Designing an antibody Fv against a DUF7079 domain-containing protein

How does a binder cover a surface that is both oily and charged? The target, a DUF7079 domain-containing protein from unclassified Roseateles, offers a mostly helical site where tryptophans and leucines lie among arginines. Burying the former is generally rewarding, while burying an arginine is costly unless its charge finds a partner. Every structure and binding effect described here is a computational prediction, and none is measured.

The target sequence is: MRFIDDEAHRSARQAISQLYLDTELDELDLKSIARELAATGLPVEELQRIYETEVAPACWRNLHALPGGVWTGFDGQSLDEAIRQHRIRNATPTLWQRLSIRRWTASTRDDWSRVMKALTSI

The starting Fv is: VH: EVQLVESGGGLVQPGRSLRLSCTTSGFTDDEFYESWFRQAPGKGLEWVGFISKLEKTVTAEYAAFVKGRFTISRDDSRSIAYLQMTSLKPEDTAVYYCSRIENDQQGKEYWGQGTLVTVSS VL: DILMTQTPLSLSVTPGQPASISCKSSQSLDEYHIFSPLYWYLQKPGQSPQLLIYEVSNRASGVPERFSGSGSGTDFTLKIRRVEAEDVGVYYCMQYLDTSRTFGQGTKVEIK

Here is the predicted structure of the unmutated complex.
């Protein structure tokens, strides 16, 4: 799959990457993320794809690789480069890739579900 | 042509050790996902464990019943996986299968024909 | 470990009639929206097991259309629309949620 480099996708990537911050997100944080995603105009299916195949592979190590450090986010260039390097490019992921997505989303999946619920309630 | 062939089964006394081999051919050795299963005579399938190599990292996991008695290893230069069994018990009597999972959408599996291990006095 | 329970354990079917096998897991397998880690295997007499259905409802390559899988949560079903003589054997469901796998007890399908 080609890497889509437009303003809506860049905004979605940045908003979703906040799930991988090294601090716990409260209800206001999750609602703010949901509003950012709504503003992109992207359908829920595309937001889900970006989360699973672009942001999670690029960012999951930020939660687990450096205990004691505080990670406060990517700038837009750094996130873009990390996604280009680590994203899943297959239109249909392999079994090994699907098992990896489970691992990469394990600690953020509950927050993601709450963001998506807030988004679809708007 | 792809193939898996198990060997090393036989009759062994309780408390003894036995090493099974799974010779693979037609597969790559730089990345893999290879499992052992067993089936007691007249009984169902049971997963024993696996060995995998992904991005140069080797991982092995085992079913709870193994309790440290079995070890899975691989000699990549010979394309052979091993199941080292120690402290064998009569309940370990089974046909042992090796298998390999492809990294594709369905996870296509190739199975060997099995090798019989009988643990008896 | 996730316990997988199959019913029935044995099934005798008249050729051309449908067959249905149930599989229940001890915890929900719905945590994955990109795939559901429920698989069906067939072991024909004297053979090694073979993959029949992957991820609940997808037929493996070469599997006839008379086989179908369905289900969600903890309840899964394999159906054979019209059983043929070559369908005899033992059918297993299997979960692959993590790196660990567990099988159901098996359902032996015989021709009546």
């Amino acid at each position: 799959m080609r890497f889509i480099d437009d303003e809506a996708h860049r905004s979605a990537r940045q908003a979703i990457s906040q799930l991988y911050l090294d601090t716990e997100l409260d209800e206001l944080d999750l609602k703010s993320i949901a509003r950012e995603l709504a503003a992109t105009g992207l359908p829920v299916e595309e937001l889900q794809r970006i989360y699973e195949t672009e942001v999670a592979p690029a960012c999951w190590r930020n939660l687990h690789a450096l205990p004691g450090g505080v990670w406060t986010g990517f700038d837009g260039q750094s996130l873009d480069e990390a996604i280009r390097q680590h994203r899943i490019r297959n239109a249909t992921p392999t079994l090994w890739q699907r098992l990896s997505i489970r691992r990469w989303t394990a600690s953020t999946r509950d927050d993601w579900s709450r963001v998506m619920k807030a988004l679809t309630s708007i | 042509e792809v193939q898996l062939v198990e060997s090393g089964g036989g009759l062994v006394q309780p408390g003894r050790s036995l090493r099974l081999s799974c010779t693979t051919s037609g597969f790559t050795d730089d990345e893999f996902y290879e499992s052992w299963f067993r089936q007691a005579p007249g009984k169902g399938l049971e997963w024993v464990g696996f060995i995998s190599k992904l991005e140069k990292t080797v991982t092995a996991e085992y079913a709870a019943f193994v309790k440290g008695r079995f070890t899975i290893s691989r000699d990549d230069s010979r394309s052979i996986a091993y199941l080292q069994m120690t402290s064998l018990k009569p309940e370990d009597t089974a046909v042992y299968y090796c298998s390999r999972i492809e990294n594709d959408q369905q996870g296509k599996e190739y199975w060997g024909q099995g090798t019989l291990v009988t643990v008896s006095s | 470990d996730i316990l997988m329970t199959q019913t029935p354990l044995s099934l005798s079917v008249t050729p051309g009639q449908p067959a249905s096998i149930s599989c229940k897991s001890s915890q929900s397998l719905d945590e994955y929206h990109i795939f559901s880690p429920l698989y069906w295997y067939l072991q024909k007499p004297g053979q090694s097991p073979q993959l029949l259905i992957y991820e609940v409802s997808n037929r493996a390559s070469g599997v006839p259309e008379r086989f179908s899988g369905s289900g969600s949560g903890t309840d899964f079903t394999l159906k054979i629309r019209r059983v043929e003589a070559e369908d005899v054997g033992v059918y297993y469901c299997m979960q692959y949620l993590d790196t660990s796998r567990t099988f159901g007890q098996g359902t032996k399908v015989e021709i009546k």

Binder residues carry the label VH or VL, and numbering runs sequentially along each chain instead of following an antibody scheme. At the outset, VH surrounds the target's Trp96, while VL meets its Glu52, Arg98, Leu99 and Arg102. Each variant makes one substitution in the running best, which is initially the starting design.

The first variant puts glutamate in place of VL Asp98, in CDR-L3. Predicted binding is worse than that of the running best, which stays as it is. The aspartate only grazes the target's Arg102, and the variant yields no reliable bound arrangement. Glutamate keeps the charge and adds just one methylene, and the contacts do not explain why that should hurt.

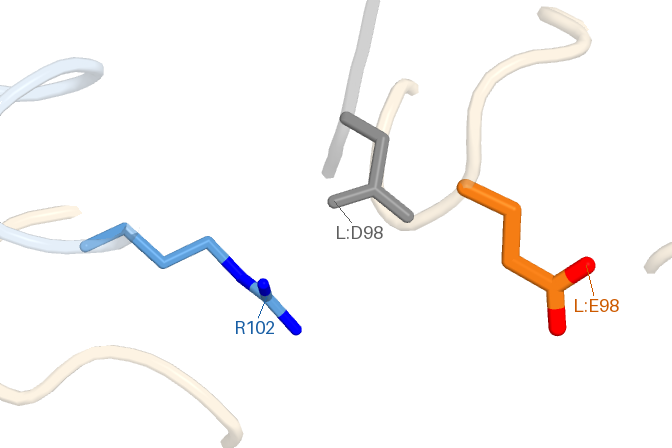
Glutamate (new, orange) in place of VL Asp98 (old, gray) near the target's Arg102 (blue), with the variant overlaid on the earlier pose. In every panel, a dashed line is a polar contact in that particular model; a bond that most other predictions lack is treated as absent in the text.

Tyrosine in place of VL Pro37, in CDR-L1, is evaluated next, and the computed call is favorable. Proline makes no lasting contact, whereas tyrosine lies against the target's Arg102. An aromatic ring suits arginine's flat, cationic end, which plausibly contributes. VH also shifts: its Tyr33 gains hydrogen bonds to the target's Ser100 and its Leu54 settles against that serine, while its Asn103 loses a hydrogen bond to the target's Thr94. This variant becomes the running best.

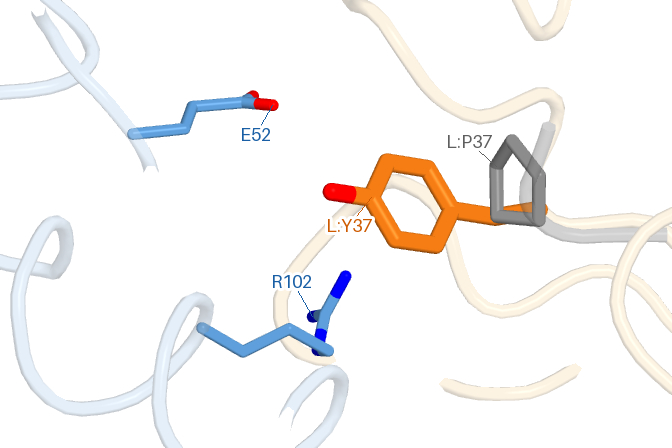
Tyrosine in place of VL Pro37 beside the target's Glu52 and Arg102, with the old binder overlaid on the new pose.

With isoleucine in place of VH Thr57, in CDR-H2, the computed outcome is positive for binding. Threonine only brushes the target's Trp60 and Arg103. Isoleucine rests against Trp60 and His64, and its backbone hydrogen-bonds to Arg103. Exchanging a hydroxyl for more hydrocarbon probably gives those target rings a better surface to lean on. Elsewhere, VH Tyr33 gains packing with the target's Arg103, and VL His33 a hydrogen bond to its Glu52. The isoleucine is carried forward.

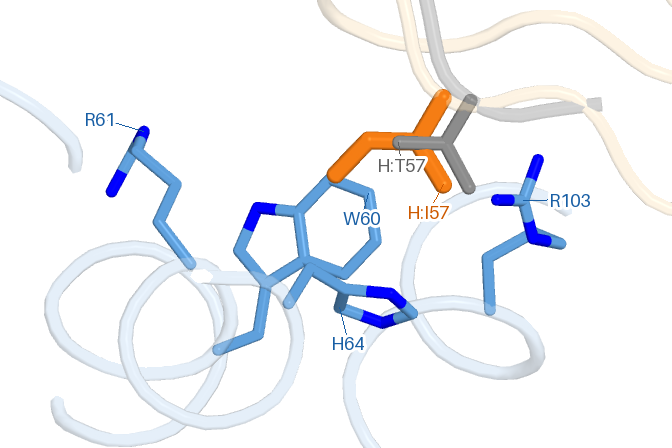
Isoleucine in place of VH Thr57, with the target's Trp60, Arg61, His64 and Arg103.

After histidine in place of VH Tyr33, in CDR-H1, predicted affinity is reduced. Tyrosine contacts the target's Trp96, Leu99 and Arg103 and hydrogen-bonds to both the side chain and the backbone of Ser100. Histidine keeps only Trp96 and Leu99. The smaller, more polar ring may fill this space less well, although packing and hydrogen bonds disappear together and this variant cannot separate them. Tyrosine stays.

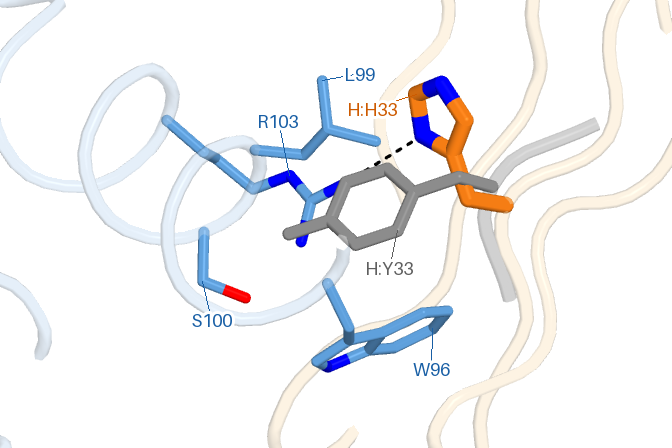
Histidine in place of VH Tyr33, with the target's Trp96, Leu99, Ser100 and Arg103.

With glutamine in place of VL Tyr54, a framework residue, modelled binding is far worse than that of the running best. Tyrosine lies against the target's Leu95, which glutamine hardly reaches. A flexible polar amide is presumably a poor cover for a leucine. New contacts appear elsewhere, including VH Leu54 with the target's Trp96 and VL Tyr32 with its Ser113, but they evidently do not compensate, and the substitution is dropped.

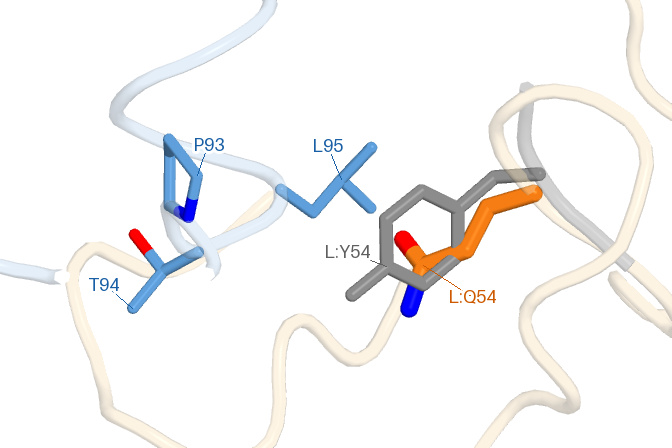
Glutamine in place of VL Tyr54, with the target's Pro93, Thr94 and Leu95.

Isoleucine in place of VH Leu54, in CDR-H2, draws an unfavorable prediction. Leucine nestles among the target's Trp60, Ser100, Arg103 and Trp104. Isoleucine touches Trp96 instead, and VH Ser52 loses its hydrogen bond to the target's Arg103. The two side chains are isomers, but isoleucine branches closer to the backbone, so the result suggests that shape matters here as well as hydrophobicity. Leucine is retained.

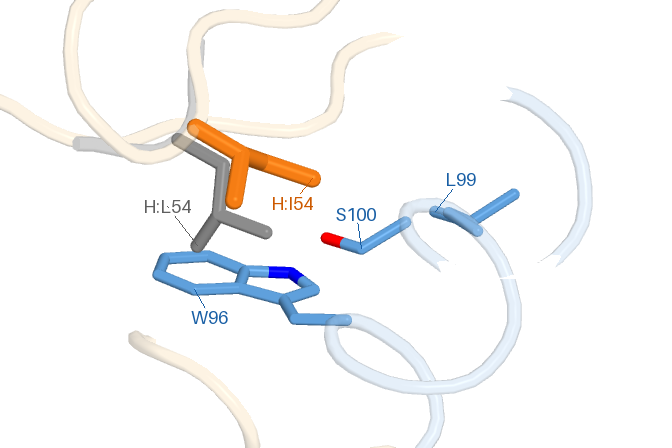
Isoleucine in place of VH Leu54 near the target's Trp96, Leu99 and Ser100, with the old binder overlaid on the new pose.

For alanine in place of VL Glu55, in CDR-L2, the computed outcome is negative for binding. Glutamate both lies against the target's Arg98 and forms a salt bridge with it. Alanine still touches the arginine but cannot balance its charge, which is the likely cost. The running best keeps its glutamate.

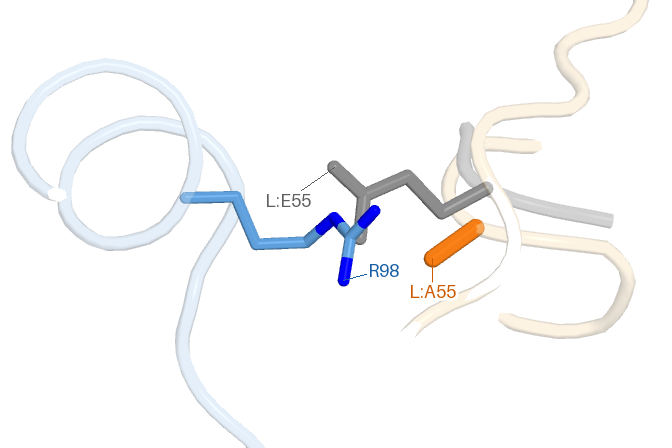
Alanine in place of VL Glu55, beside the target's Arg98.

Following aspartate in place of VH Gln105, in CDR-H3, expected affinity is improved. In the running best, glutamine hydrogen-bonds to the target's Asn90, while the aspartate merely skims Thr94, so local contacts do not explain the gain. Farther away, VH Phe50 now packs against the target's Arg103 and VH Glu61 forms a salt bridge with it, though VH Ser52 loses its hydrogen bond there. The backbone of VL Tyr32 also hydrogen-bonds to the target's Trp112. The benefit may come from this resettling, or from added negative charge facing an arginine-rich site. This variant is the new running best.

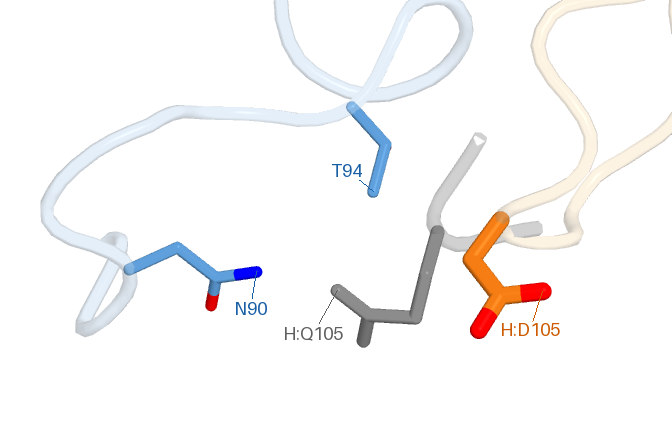
Aspartate in place of VH Gln105, with the target's Asn90 and Thr94.

With tyrosine in place of VL Arg101, in CDR-L3, predicted binding falls below that of the running best. Arginine makes only glancing contact with the target's Leu99, and tyrosine finds no lasting partner. VH Glu61 gains a salt bridge to the target's Arg102 and VL Tyr39 reaches its Leu95, but VL Tyr37 comes away from Arg102. The harm may therefore be indirect, through disturbed neighbors. Arginine remains.

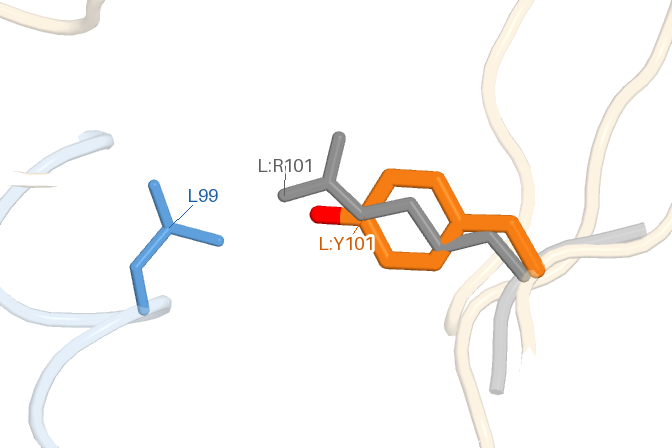
Tyrosine in place of VL Arg101, near the target's Leu99.

Tryptophan in place of VH Asn103, in CDR-H3, is computed to be strongly unfavorable. Asparagine sits against the target's Trp96, and with tryptophan the complex has no dependable pose. A bulky indole may simply not fit, but without a trustworthy structure that remains a guess. The substitution is set aside.

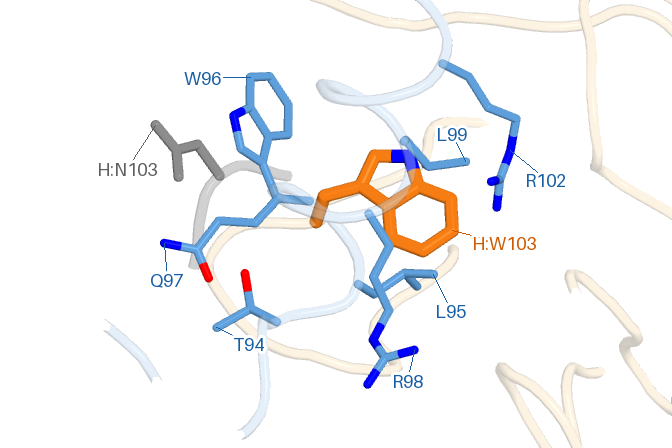
Tryptophan in place of VH Asn103, overlaid on the earlier pose, with the target's Thr94 through Leu99 and Arg102.

For methionine in place of VH Glu31, in CDR-H1, the modelled outcome is negative. Both side chains lie against the target's Trp96, so the more hydrophobic one gains no new partner. Elsewhere, VH Thr59 gains a hydrogen bond to the target's Arg103 and VH Glu55 loses one to its Trp60. Giving up a negative charge near a basic surface could matter, but the contacts do not settle the cause. Glutamate stays.

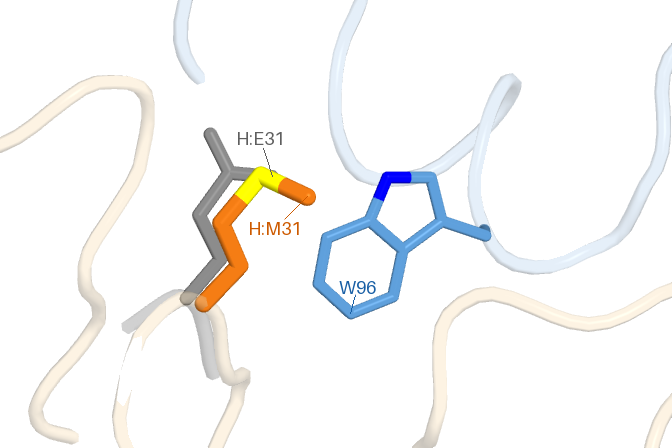
Methionine in place of VH Glu31, beside the target's Trp96.

After tryptophan in place of VL Asp98, predicted affinity is essentially unchanged. By this stage the aspartate forms a salt bridge with the target's Arg109, and tryptophan instead lies across Arg109 and Asp110. Packing appears to make up for the lost charge pair. Lack of room thus seems an unlikely reason for the earlier glutamate result, although that was computed in a different background. The running best keeps aspartate.

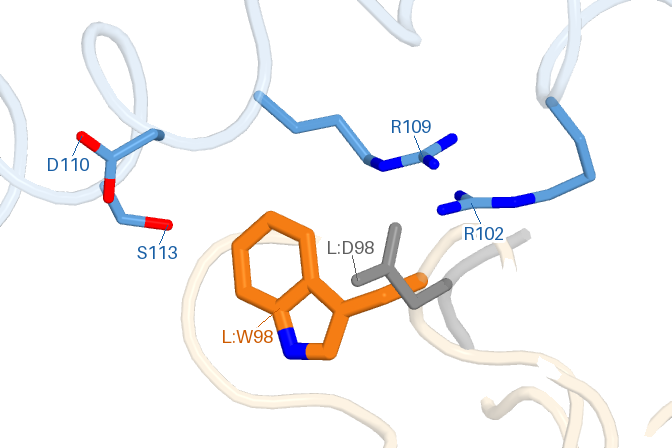
Tryptophan in place of VL Asp98, with the target's Arg102, Arg109, Asp110 and Ser113.

With serine in place of VH Leu54, computed binding is far worse than that of the running best. Leucine occupies the space among the target's Trp60, Ser100, Arg103 and Trp104, while the serine variant gives no credible placement on the target. Taken with the isoleucine result, this suggests that the position needs both hydrophobic bulk and a matching shape. Leucine again stays.

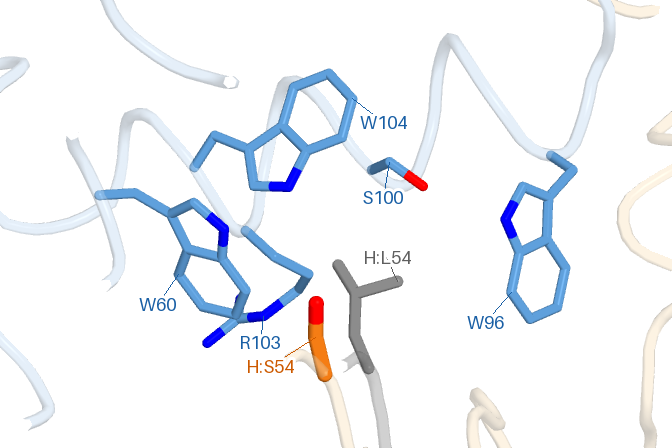
Serine in place of VH Leu54, overlaid on the earlier pose, with the target's Trp60, Trp96, Ser100, Arg103 and Trp104.

Phenylalanine in place of VH Tyr33 is evaluated, and the predicted effect is neutral. Lacking the hydroxyl, it gives up the hydrogen bonds to the target's Ser100, yet it packs against Trp96, Leu99, Ser100 and Arg103. Those bonds therefore seem dispensable, and histidine more likely suffered from its smaller, more polar ring and lost Arg103 contact. The running best is unchanged.

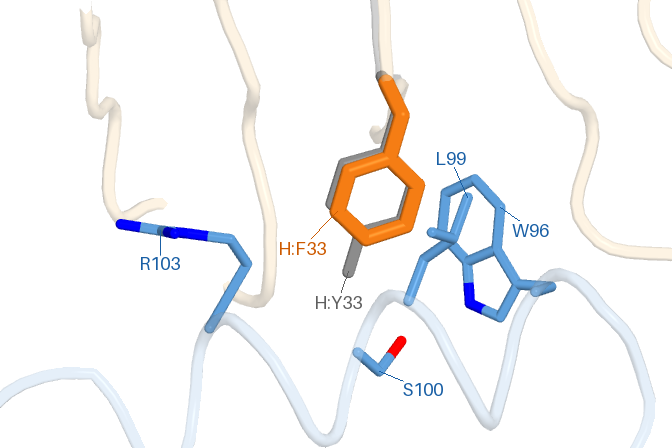
Phenylalanine in place of VH Tyr33, with the target's Trp96, Leu99, Ser100 and Arg103.

For aspartate in place of VH Glu55, in CDR-H2, the computed outcome is negative for binding. Both acids touch the target's Trp60 and form a salt bridge with Arg61, but only glutamate hydrogen-bonds to Trp60. Its extra methylene probably lets the carboxylate serve both partners. Glutamate is kept.

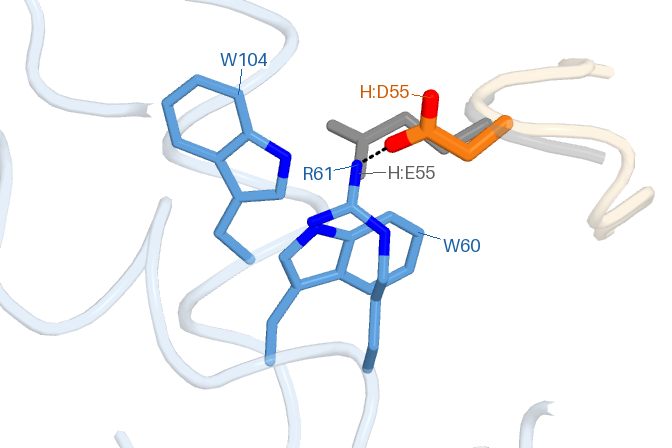
Aspartate in place of VH Glu55, with the target's Trp60, Arg61 and Trp104.

With valine in place of VL Phe35, in CDR-L1, expected affinity is about the same. Phenylalanine spans the target's Pro93, Arg98 and Ile101, whereas valine scarcely meets Arg98. The backbone hydrogen bonds from VL Tyr32 and VL Ile34 to the target also vanish, as does the packing of VL Tyr54 against the target's Arg98. The contacts do not explain why these losses cost so little. Phenylalanine stays.

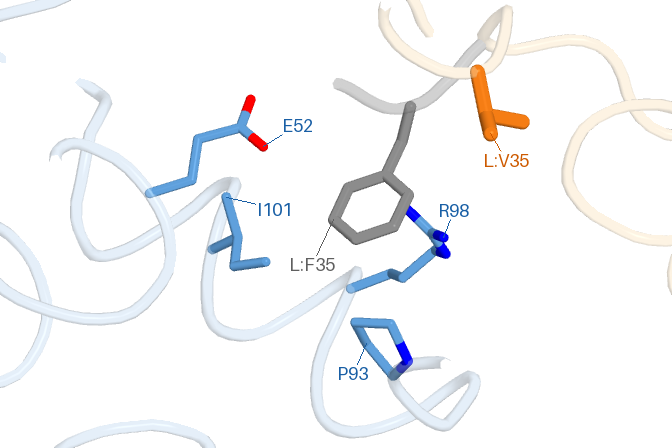
Valine in place of VL Phe35, with the target's Glu52, Pro93, Arg98 and Ile101.

The best design overall carries tyrosine in place of VL Pro37, isoleucine in place of VH Thr57 and aspartate in place of VH Gln105. It is predicted to bind far better than the starting design, with moderate confidence in the modelled interface.

Its sequence is: VH: EVQLVESGGGLVQPGRSLRLSCTTSGFTDDEFYESWFRQAPGKGLEWVGFISKLEKIVTAEYAAFVKGRFTISRDDSRSIAYLQMTSLKPEDTAVYYCSRIENDDQGKEYWGQGTLVTVSS VL: DILMTQTPLSLSVTPGQPASISCKSSQSLDEYHIFSYLYWYLQKPGQSPQLLIYEVSNRASGVPERFSGSGSGTDFTLKIRRVEAEDVGVYYCMQYLDTSRTFGQGTKVEIK

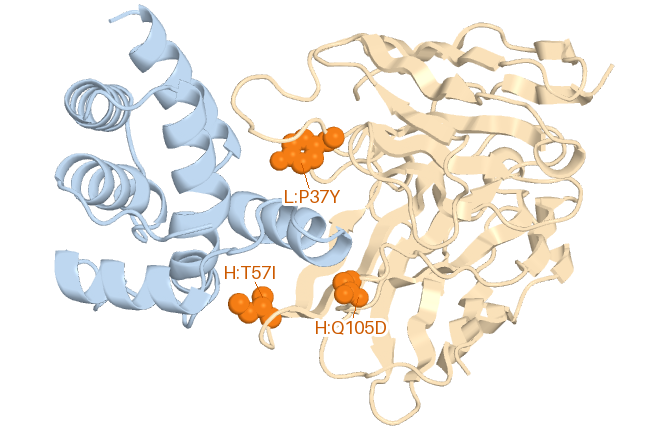
The whole final complex, with the target pale blue, the binder pale orange and the side chains that differ from the start as orange spheres.

For this target, the predictions favor well-fitted nonpolar side chains on its hydrophobic patches. That means leucine at VH 54 between the target's Trp60 and Trp104, isoleucine at VH 57 against its Trp60 and His64, tyrosine or phenylalanine at VH 33 beside its Trp96 and Leu99, and tyrosine at VL 54 over its Leu95. For the target's arginines they favor rings or acids with enough reach: tyrosine at VL 37 on Arg102, glutamate at VL 55 for Arg98, and glutamate at VH 55 for Arg61 and neighboring Trp60. Aspartate at VH 105 and glutamate at VH 31 are also preferred, for less clear reasons.

VL 35 tolerates valine and VL 98 tolerates tryptophan, though glutamate fared worse at the latter. The predictions argue against smaller polar residues at VH 33, VH 54 or VL 54, against removing or shortening the glutamates that pair with arginines, and against large rings at VH 103 or VL 101. Even a conservative swap deserves caution here, because the modelled interface appears sensitive to a side chain's length and branching as well as its chemical class.